Side-chain replacements in a minibinder for a Zetaproteobacteria protein-tyrosine-phosphatase

The starting design was a 93-residue minibinder set against a protein-tyrosine-phosphatase from Zetaproteobacteria, possibly a single domain of it. All structures and binding outcomes here were computed, not measured.

Target: MFMPTPIMMVCAGNICRSPFAEFYMRKALAEKGIEGEVFSRGLLLMPGKRVPEKGLKVALEFGVDMSTHMSQALLAPDMDRAALVLVMEPDQRQHLMKKRPEHLGKVMLLSQPCGGKVVDDPMGRSEETFRRVYGEIATCVDAWVKRF

Starting design: EEYEVTVRLGDKVLRKRVSSEELAALLRFLEGKSAEVEVRDNSGAMLAQIRAAEDEDELDFLERQVRKEVRGREREEFLREIERQRERLRRRQ

The predicted pose of the binder on its target:
């Protein structure tokens, strides 16, 4: 299998989960010499939010610097542009399938290659929660990148 | 009460000041079109998204995401608006 590109990472706010998935996948692709574009968006119209300090701190433990990230809402052109859309929760996949049925074939769970588990939202929780969630995301991203 | 909205549709750009109800109507109209929408009040954008919801399934989805992702005063504000919109939809039935 080769990399579908661009890949869009999606969560609710584009504040904690999908930015980490984006930056971590970009890093993993670079390490393997694989060309491709990754970006991220949120399903809630809450643009212009930064990653919380706990998320920034924990992401550095994974070699990921998200300090430049600002949340962006998912808009129709993003769905047209993306070759693959990776969501954190089945609920988010179902929502996109209902609102944009013309794109349902490209929407999958980020966790699909590692068991399909929900990737919990660490927002407002402890550093340990951020570390667990980011570890889960990293595992899932690595599984995707192996297939490319 | 008013929001500055920029809509980009192909080569065309429209900038307009709209009420929250006008913003909700605009978002419903632009759903599924290849348009970019920017709102300069982040809380206003989310409130407009809530008001644009046309069924309870969409409101239930928004509520679940808000409960997980949003904290503090904004969370309570959005949850309150979700309930108001739910009541509006039920009254139309």
């Amino acid at each position: 299998m080769f990399m579908p590109t661009p890949i869009m990472m999606v969560c609710a706010g584009n504040i904690c989960r999908s930015p980490f998935a984006e930056f971590y996948m970009r890093k993993a692709l670079a390490e393997k010499g694989i060309e491709g574009e990754v970006f991220s968006r949120g399903l809630l119209l809450m643009p212009g939010k930064r990653v919380p300090e706990k998320g920034l701190k924990v992401a550095l433990e994974f070699g990921v610097d998200m300090s430049t990230h600002m949340s962006q809402a998912l808009l129709a052109p993003d769905m047209d542009r993306a070759a693959l859309v990776l969501v954190m929760e089945p609920d988010q996949r179902q929502h996109l399938m209902k609102k944009r049925p013309e794109h349902l074939g490209k929407v999958m769970l980020l966790s699909q290659p590692c068991g399909g588990k929900v990737v919990d939202d660490p927002m407002g929780r402890s550093e340990e929660t951020f570390r667990r969630v980011y570890g889960e995301i990293a595992t899932c991203v690595d599984a995707w990148v192996k297939r490319f | 009460e008013e929001y500055e909205v920029t809509v980009r549709l192909g080569d065309k750009v429209l900038r307009k000041r709209v009420s929250s109800e006008e913003l909700a109507a605009l978002l419903r109209f632009l759903e599924g079109k290849s348009a970019e929408v920017e709102v300069r009040d982040n809380s206003g954008a989310m409130l407009a998204q809530i008001r644009a919801a046309e069924d309870e399934d969409e409101l239930d989805f928004l509520e679940r995401q808000v409960r997980k992702e949003v904290r503090g005063r904004e969370r309570e504000e959005f949850l309150r608006e979700i309930e108001r919109q739910r009541e509006r939809l039920r009254r139309r039935q």

The binder's helix 2 lay along the target loop from Leu43 to Met46. Its helix 3 ran from the target's Lys98 and Lys99, past Asp91, Gln92 and His95, to Ala12 and Gly13. Each trial altered the best design so far, called the template. Replaced residues are always the binder's.

Trial 1. Asp55Glu altered a loop residue grazing the target's Lys98, and Phe61Ser removed a helix 3 ring resting on the target's Leu43, Asp91, Gln92 and His95. The variant looked like a far worse binder in the prediction and was dropped. No reliable pose emerged. Serine probably could not fill the ring's space, though the replacements were not separated.

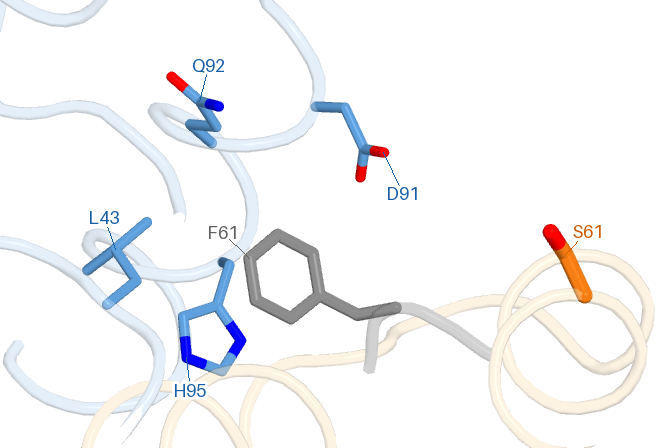
Phe61Ser laid onto the earlier pose, with the old side chain gray, the new one orange, and target Leu43, Asp91, Gln92 and His95 blue. Only one of the repeated predictions is pictured each time, with dashes for its possible hydrogen bonds; the discussion ignores those that don't recur across predictions.

Trial 2. Val37Tyr enlarged a strand 3 residue that just reached the target's Leu75. Asp57Glu lengthened a helix 3 acid paired with the target's Lys98. Our model estimated that the pair boosted binding, and the variant became the template. Tyr37 lay against the target's Leu45 and Leu75, while Glu57 kept the salt bridge. Covering those leucines plausibly helped, although the longer acid may also have contributed.

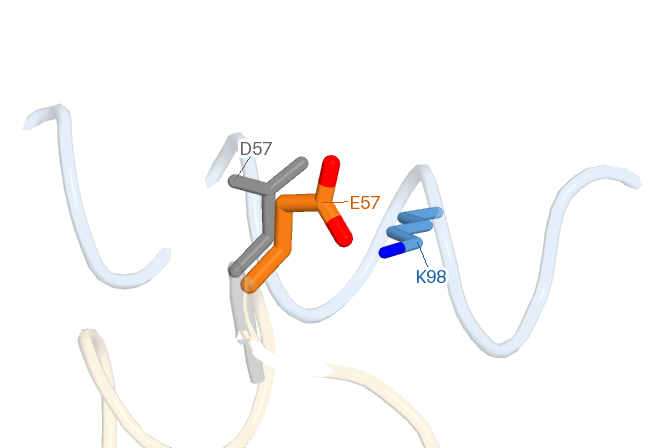
Asp57Glu beside target Lys98.

Trial 3. Ala35Leu changed a loop residue brushing the target's Leu75 and Pro77, and Phe78Gln changed a helix 4 residue packed against the target's Met46. Together they were a predicted setback and were discarded. Leu35 only grazed Pro77, and Gln78 made no lasting contact. The binder's Asn42 lost the target's Pro47, and its Met46 lost the target's Met46. New contacts from binder Glu31 to target Arg100 and binder Asp41 to target Pro47 apparently did not offset the reduced nonpolar cover on the methionine.

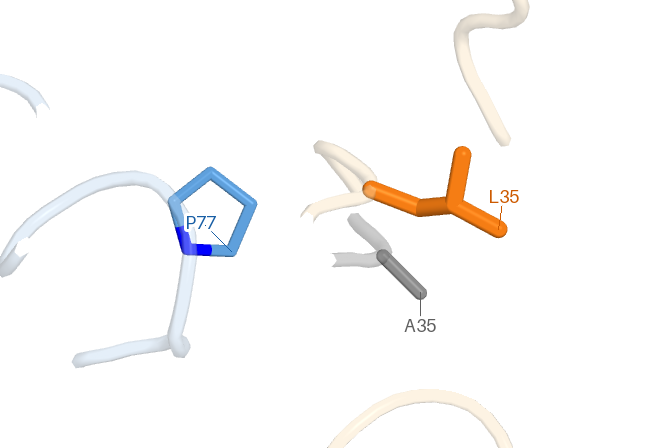
Ala35Leu beside target Pro77.

Trial 4. Lys68Ile, Glu69Asp and Phe78Arg came together. On helix 3, Lys68 had paired with the target's Glu89, while Glu69 had touched its Ala12, hydrogen-bonded to its Gly13 backbone and paired with its Arg17, close to its Asp121. Phe78 had covered the target's Met46. The computed comparison read far worse, so the template stayed. The variant could not be placed with confidence. A lost salt bridge, a shortened acid and a charge facing methionine were all possible causes.

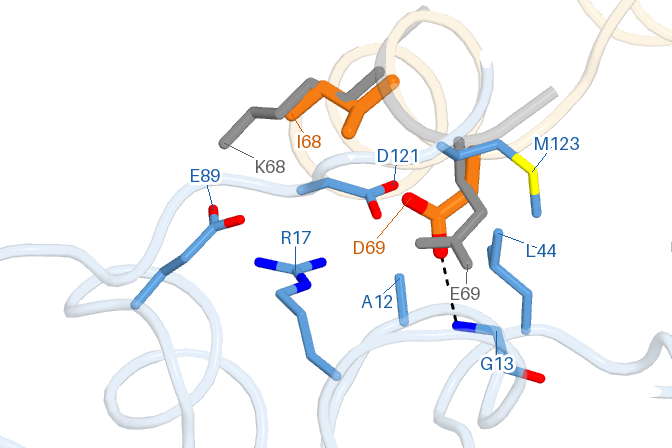
Glu69Asp and Lys68Ile near target Ala12, Gly13, Arg17, Glu89 and Asp121.

Trial 5. Val39Ala trimmed a loop residue skimming the target's Pro47, and Glu74Ser removed a helix 4 salt bridge to the target's Lys49. For this pair, predicted binding was lower, and neither was kept. Neither new residue held a contact, and the pose shifted. The binder's Glu31, Tyr37 and Asn42 lost interactions with the target's Lys99, Leu75 and Pro47, respectively. The longer side chains may have steadied the binder's orientation.

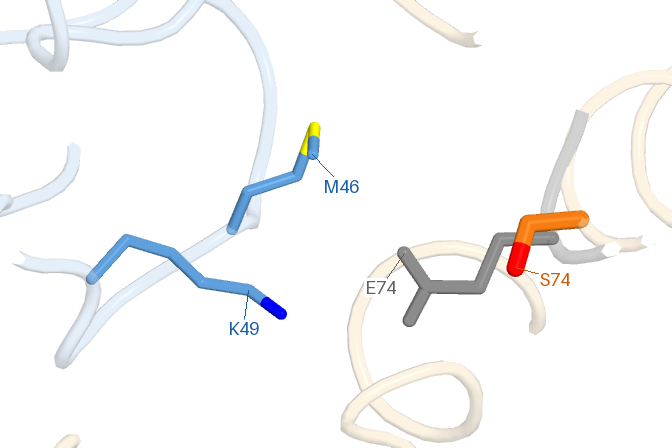
Glu74Ser near target Met46 and Lys49.

Trial 6. Asn42Ser shortened a helix 2 residue that had rested on the target's Pro47 and hydrogen-bonded to its backbone. Glu54Arg reversed a loop charge with no regular target contact. The variant looked like a better binder in the model and became the template. Ser42 gave up the hydrogen bond but packed against the target's Met46 and Pro47, while Arg54 remained unengaged. A smaller residue may have fitted this loop more closely, though an indirect charge effect was also possible.

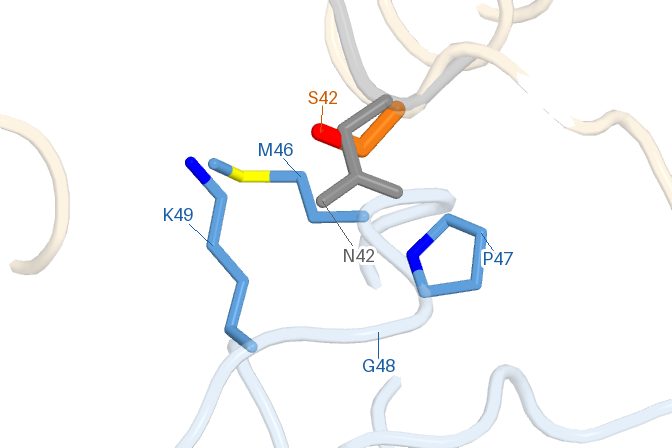
Asn42Ser beside the target loop from Met46 to Lys49.

Trial 7. Ser42Tyr put a ring where serine had met the target's Met46 and Pro47. Glu58Trp and Arg64Asn removed helix 3 salt bridges to the target's Lys99 and Asp91, respectively. Our model estimated that binding was greatly diminished, and the template stood. No dependable pose was found. Crowding at position 42 or the lost charge pairs could each have been responsible.

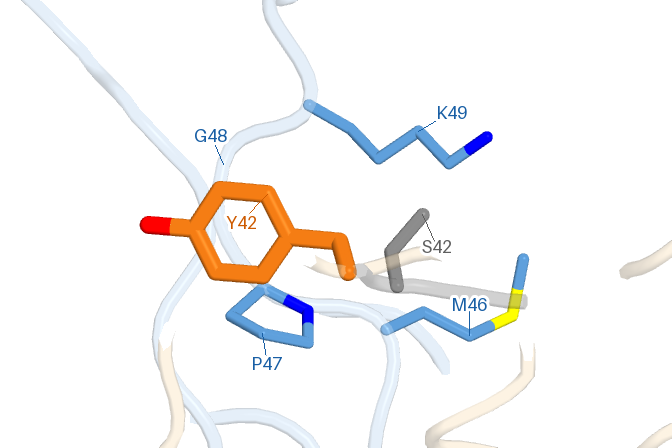
Ser42Tyr beside the target loop from Met46 to Lys49.

Trial 8. Tyr3Phe in strand 1, Leu23Phe in helix 1 and Arg51Glu in helix 2 all changed residues without persistent target contacts. Introduced together, they were a predicted improvement and entered the template. The new residues did not engage the target either, so contacts did not explain the gain. Internal packing or overall charge may have mattered.

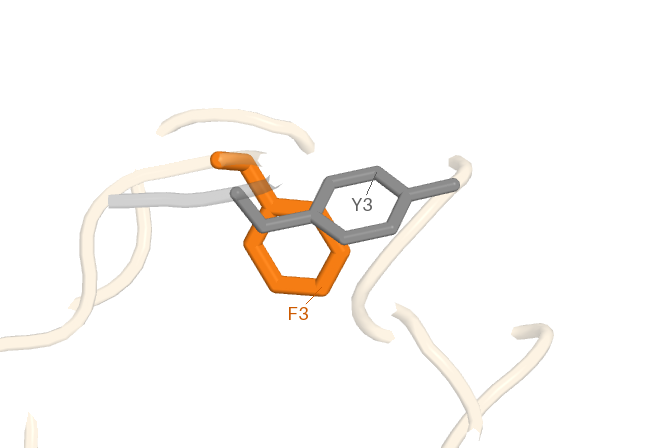
Tyr3Phe, with no target residue close enough to be drawn.

Trial 9. Phe61Leu replaced the ring lying on the target's Leu43, Asp91, Gln92 and His95. Glu69Ala removed an acid that by then packed on the target's Gly13 and Leu44, near its like-charged Asp121. Against the template, the prediction came out far worse, and both were dropped. The binding pose was uncertain. Leucine may have lacked the ring's broad face, or alanine may have left a gap that outweighed any relief from repulsion.

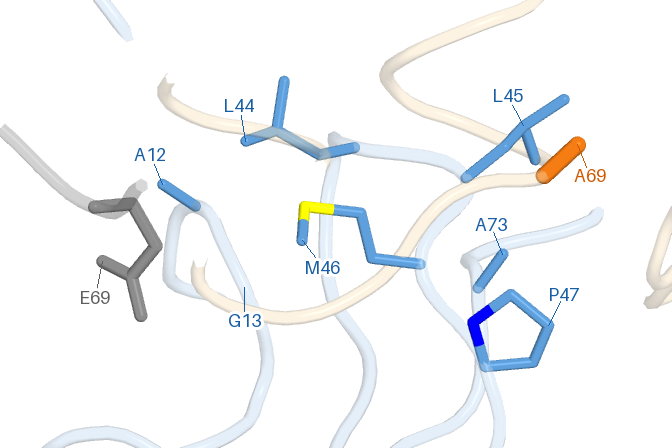
Glu69Ala laid onto the earlier pose, near target Ala12, Gly13, Leu44 and Met46.

Trial 10. Ala45Gly removed a helix 2 methyl group touching the target's Leu45. It came with Phe61Leu, at the target's Leu43, Asp91, Gln92 and His95, and Glu69Lys, at its Gly13 and Leu44. For this combination, expected binding was much lower, and the template was unchanged. No convincing pose appeared. Glycine may have loosened the helix. Phe61Leu recurred from trial 9, but again alongside a change at position 69, so its share was unclear.

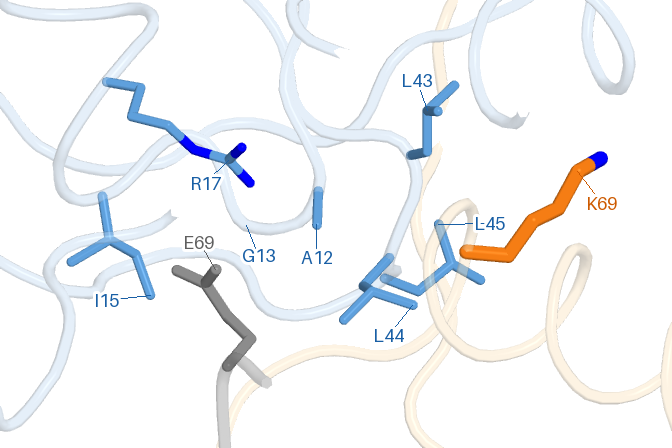
Glu69Lys laid onto the earlier pose, near target Ala12, Gly13, Arg17 and Leu44.

Trial 11. Gln49Tyr replaced a helix 2 amide that had hydrogen-bonded to the backbone of target Leu43 and Leu45 and packed on Leu44 and Leu45. Gln65Val replaced a helix 3 amide that had touched target Ala12 and Leu44 and hydrogen-bonded to Asp91 and Gln92. The modelled variant looked like a far worse binder and was set aside. Its placement was unresolved. Glutamine can both donate and accept hydrogen bonds at long reach, which the new pair probably could not reproduce.

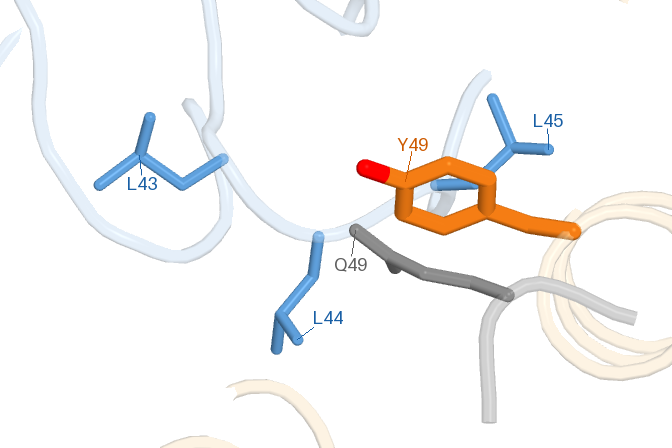
Gln49Tyr beside target Leu43, Leu44 and Leu45.

Trial 12. Ala35Gly changed the loop residue skirting the target's Leu75 and Pro77. Met46Leu changed a helix 2 residue that had packed on the target's Leu44 and Met46 and made a backbone-to-backbone hydrogen bond with its Leu45. Our model estimated sharply diminished binding, and neither was retained. Leu46 preserved those contacts, while Gly35 made none consistently. Binder Leu27 lost target Leu45, and binder Arg71 lost its hydrogen bond to the target's Met123 backbone. These changes did not clearly explain so large a drop.

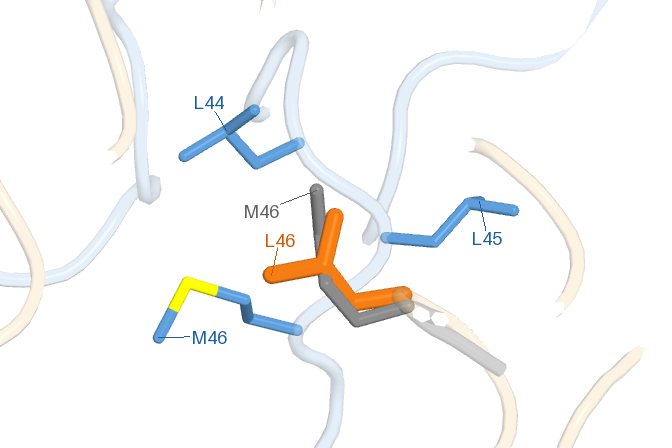
Met46Leu beside target Leu44, Leu45 and Met46.

Trial 13. Met46Val and Gln49Leu altered helix 2 residues that had packed along the target's Leu43 to Met46 loop and hydrogen-bonded to its backbone. They were a large predicted setback, leaving the template in place. No trustworthy pose resulted. Leucine's side chain cannot make glutamine's hydrogen bonds, and valine is short and poorly suited to helices, so either may have unseated the binder.

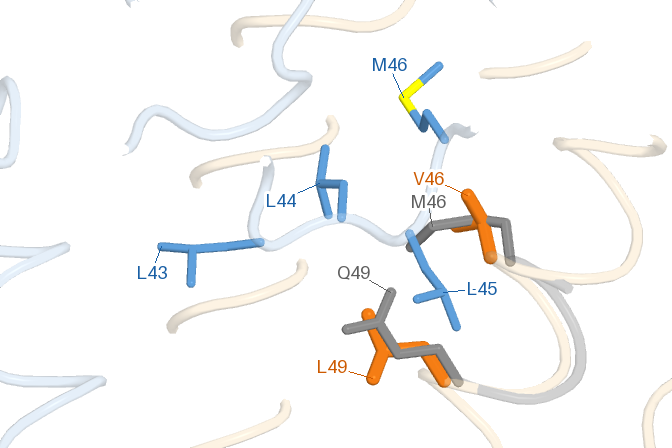
Gln49Leu and Met46Val beside the target loop from Leu43 to Met46.

Trial 14. Val39Leu, Ala45Gln and Gln65Phe enlarged residues that had, respectively, grazed target Pro47, touched target Leu45, and lain on target Ala12 and Leu44 while hydrogen-bonding to Asp91 and Gln92. The computed result was far worse than the template, and all were discarded. The model settled on no clear pose. As in trial 11, position 65 had lost its polar group, though crowding elsewhere could also have contributed.

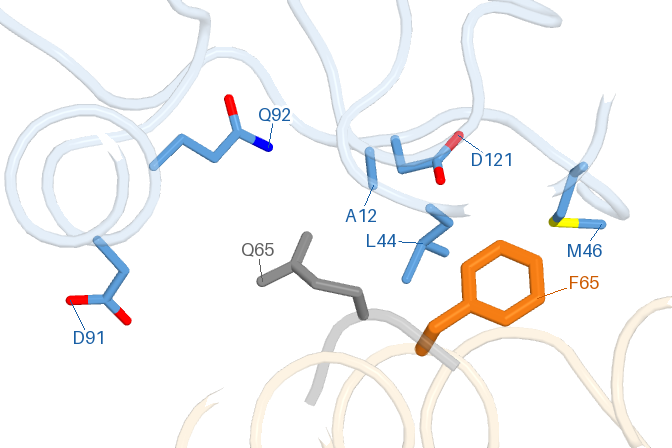
Gln65Phe near target Ala12, Leu44, Asp91 and Gln92.

Trial 15. Ser42Arg replaced the serine against target Met46 and Pro47, and Glu69Lys reversed the charge beside target Gly13, Leu44 and Asp121. For this pair, predicted binding was much lower, and the template was kept. Arg42 lay along target Pro47 to Lys49, hydrogen-bonding to the Pro47 and Gly48 backbone. Lys69 touched target Ala12 and paired with Asp121, but approached the like-charged Arg17. Meanwhile, binder Met46 lost its backbone bond to target Leu45, and binder Gln65 lost its bonds to target Asp91 and Gln92. The new peripheral contacts seemed to come at the expense of central ones.

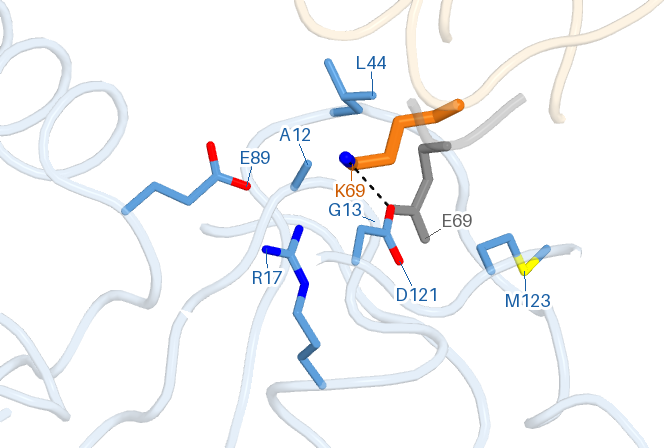
Glu69Lys near target Ala12, Arg17 and Asp121.

The best design was the template from trial 8, carrying Tyr3Phe, Leu23Phe, Val37Tyr, Asn42Ser, Arg51Glu, Glu54Arg and Asp57Glu. It was predicted to bind far better than the starting design, with a confidently modelled interface.

Final design: EEFEVTVRLGDKVLRKRVSSEEFAALLRFLEGKSAEYEVRDSSGAMLAQIEAARDEEELDFLERQVRKEVRGREREEFLREIERQRERLRRRQ

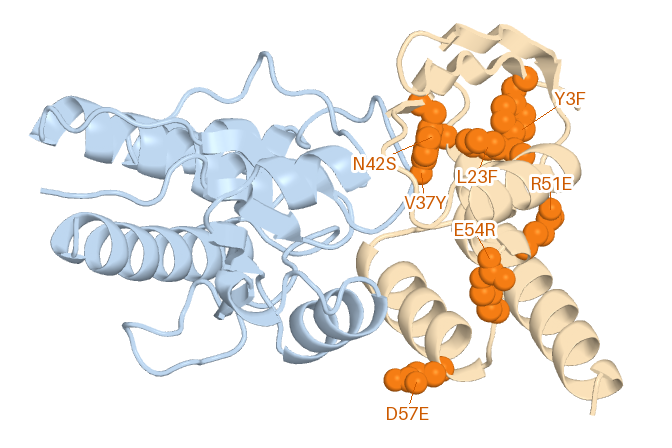
The final complex, with the target pale blue, the binder pale orange, and side chains that differ from the start as orange spheres.

Every trial combined replacements, so preferences at single positions remained inferences. The predictions favored nonpolar cover for the target's Leu43 to Pro47 loop and Leu75, supplied by binder Leu27, Tyr37, Ala45, Met46, Phe61, Val70 and Phe78, with a small serine at position 42. They favored glutamines at binder positions 49 and 65, bonding to that loop's backbone and to the target's Asp91 and Gln92. Around this center, they favored binder acids at 57, 58 and 74 facing target Lys98, Lys99 and Lys49, and binder bases at 64 and 68 facing target Asp91 and Glu89. Binder Glu69 was best left alone despite the nearby target Asp121. The predictions disfavored variants that shrank Phe61, replaced Met46 or either glutamine, broke the salt bridges, put bulk at position 42, or traded central hydrogen bonds for contacts at the rim.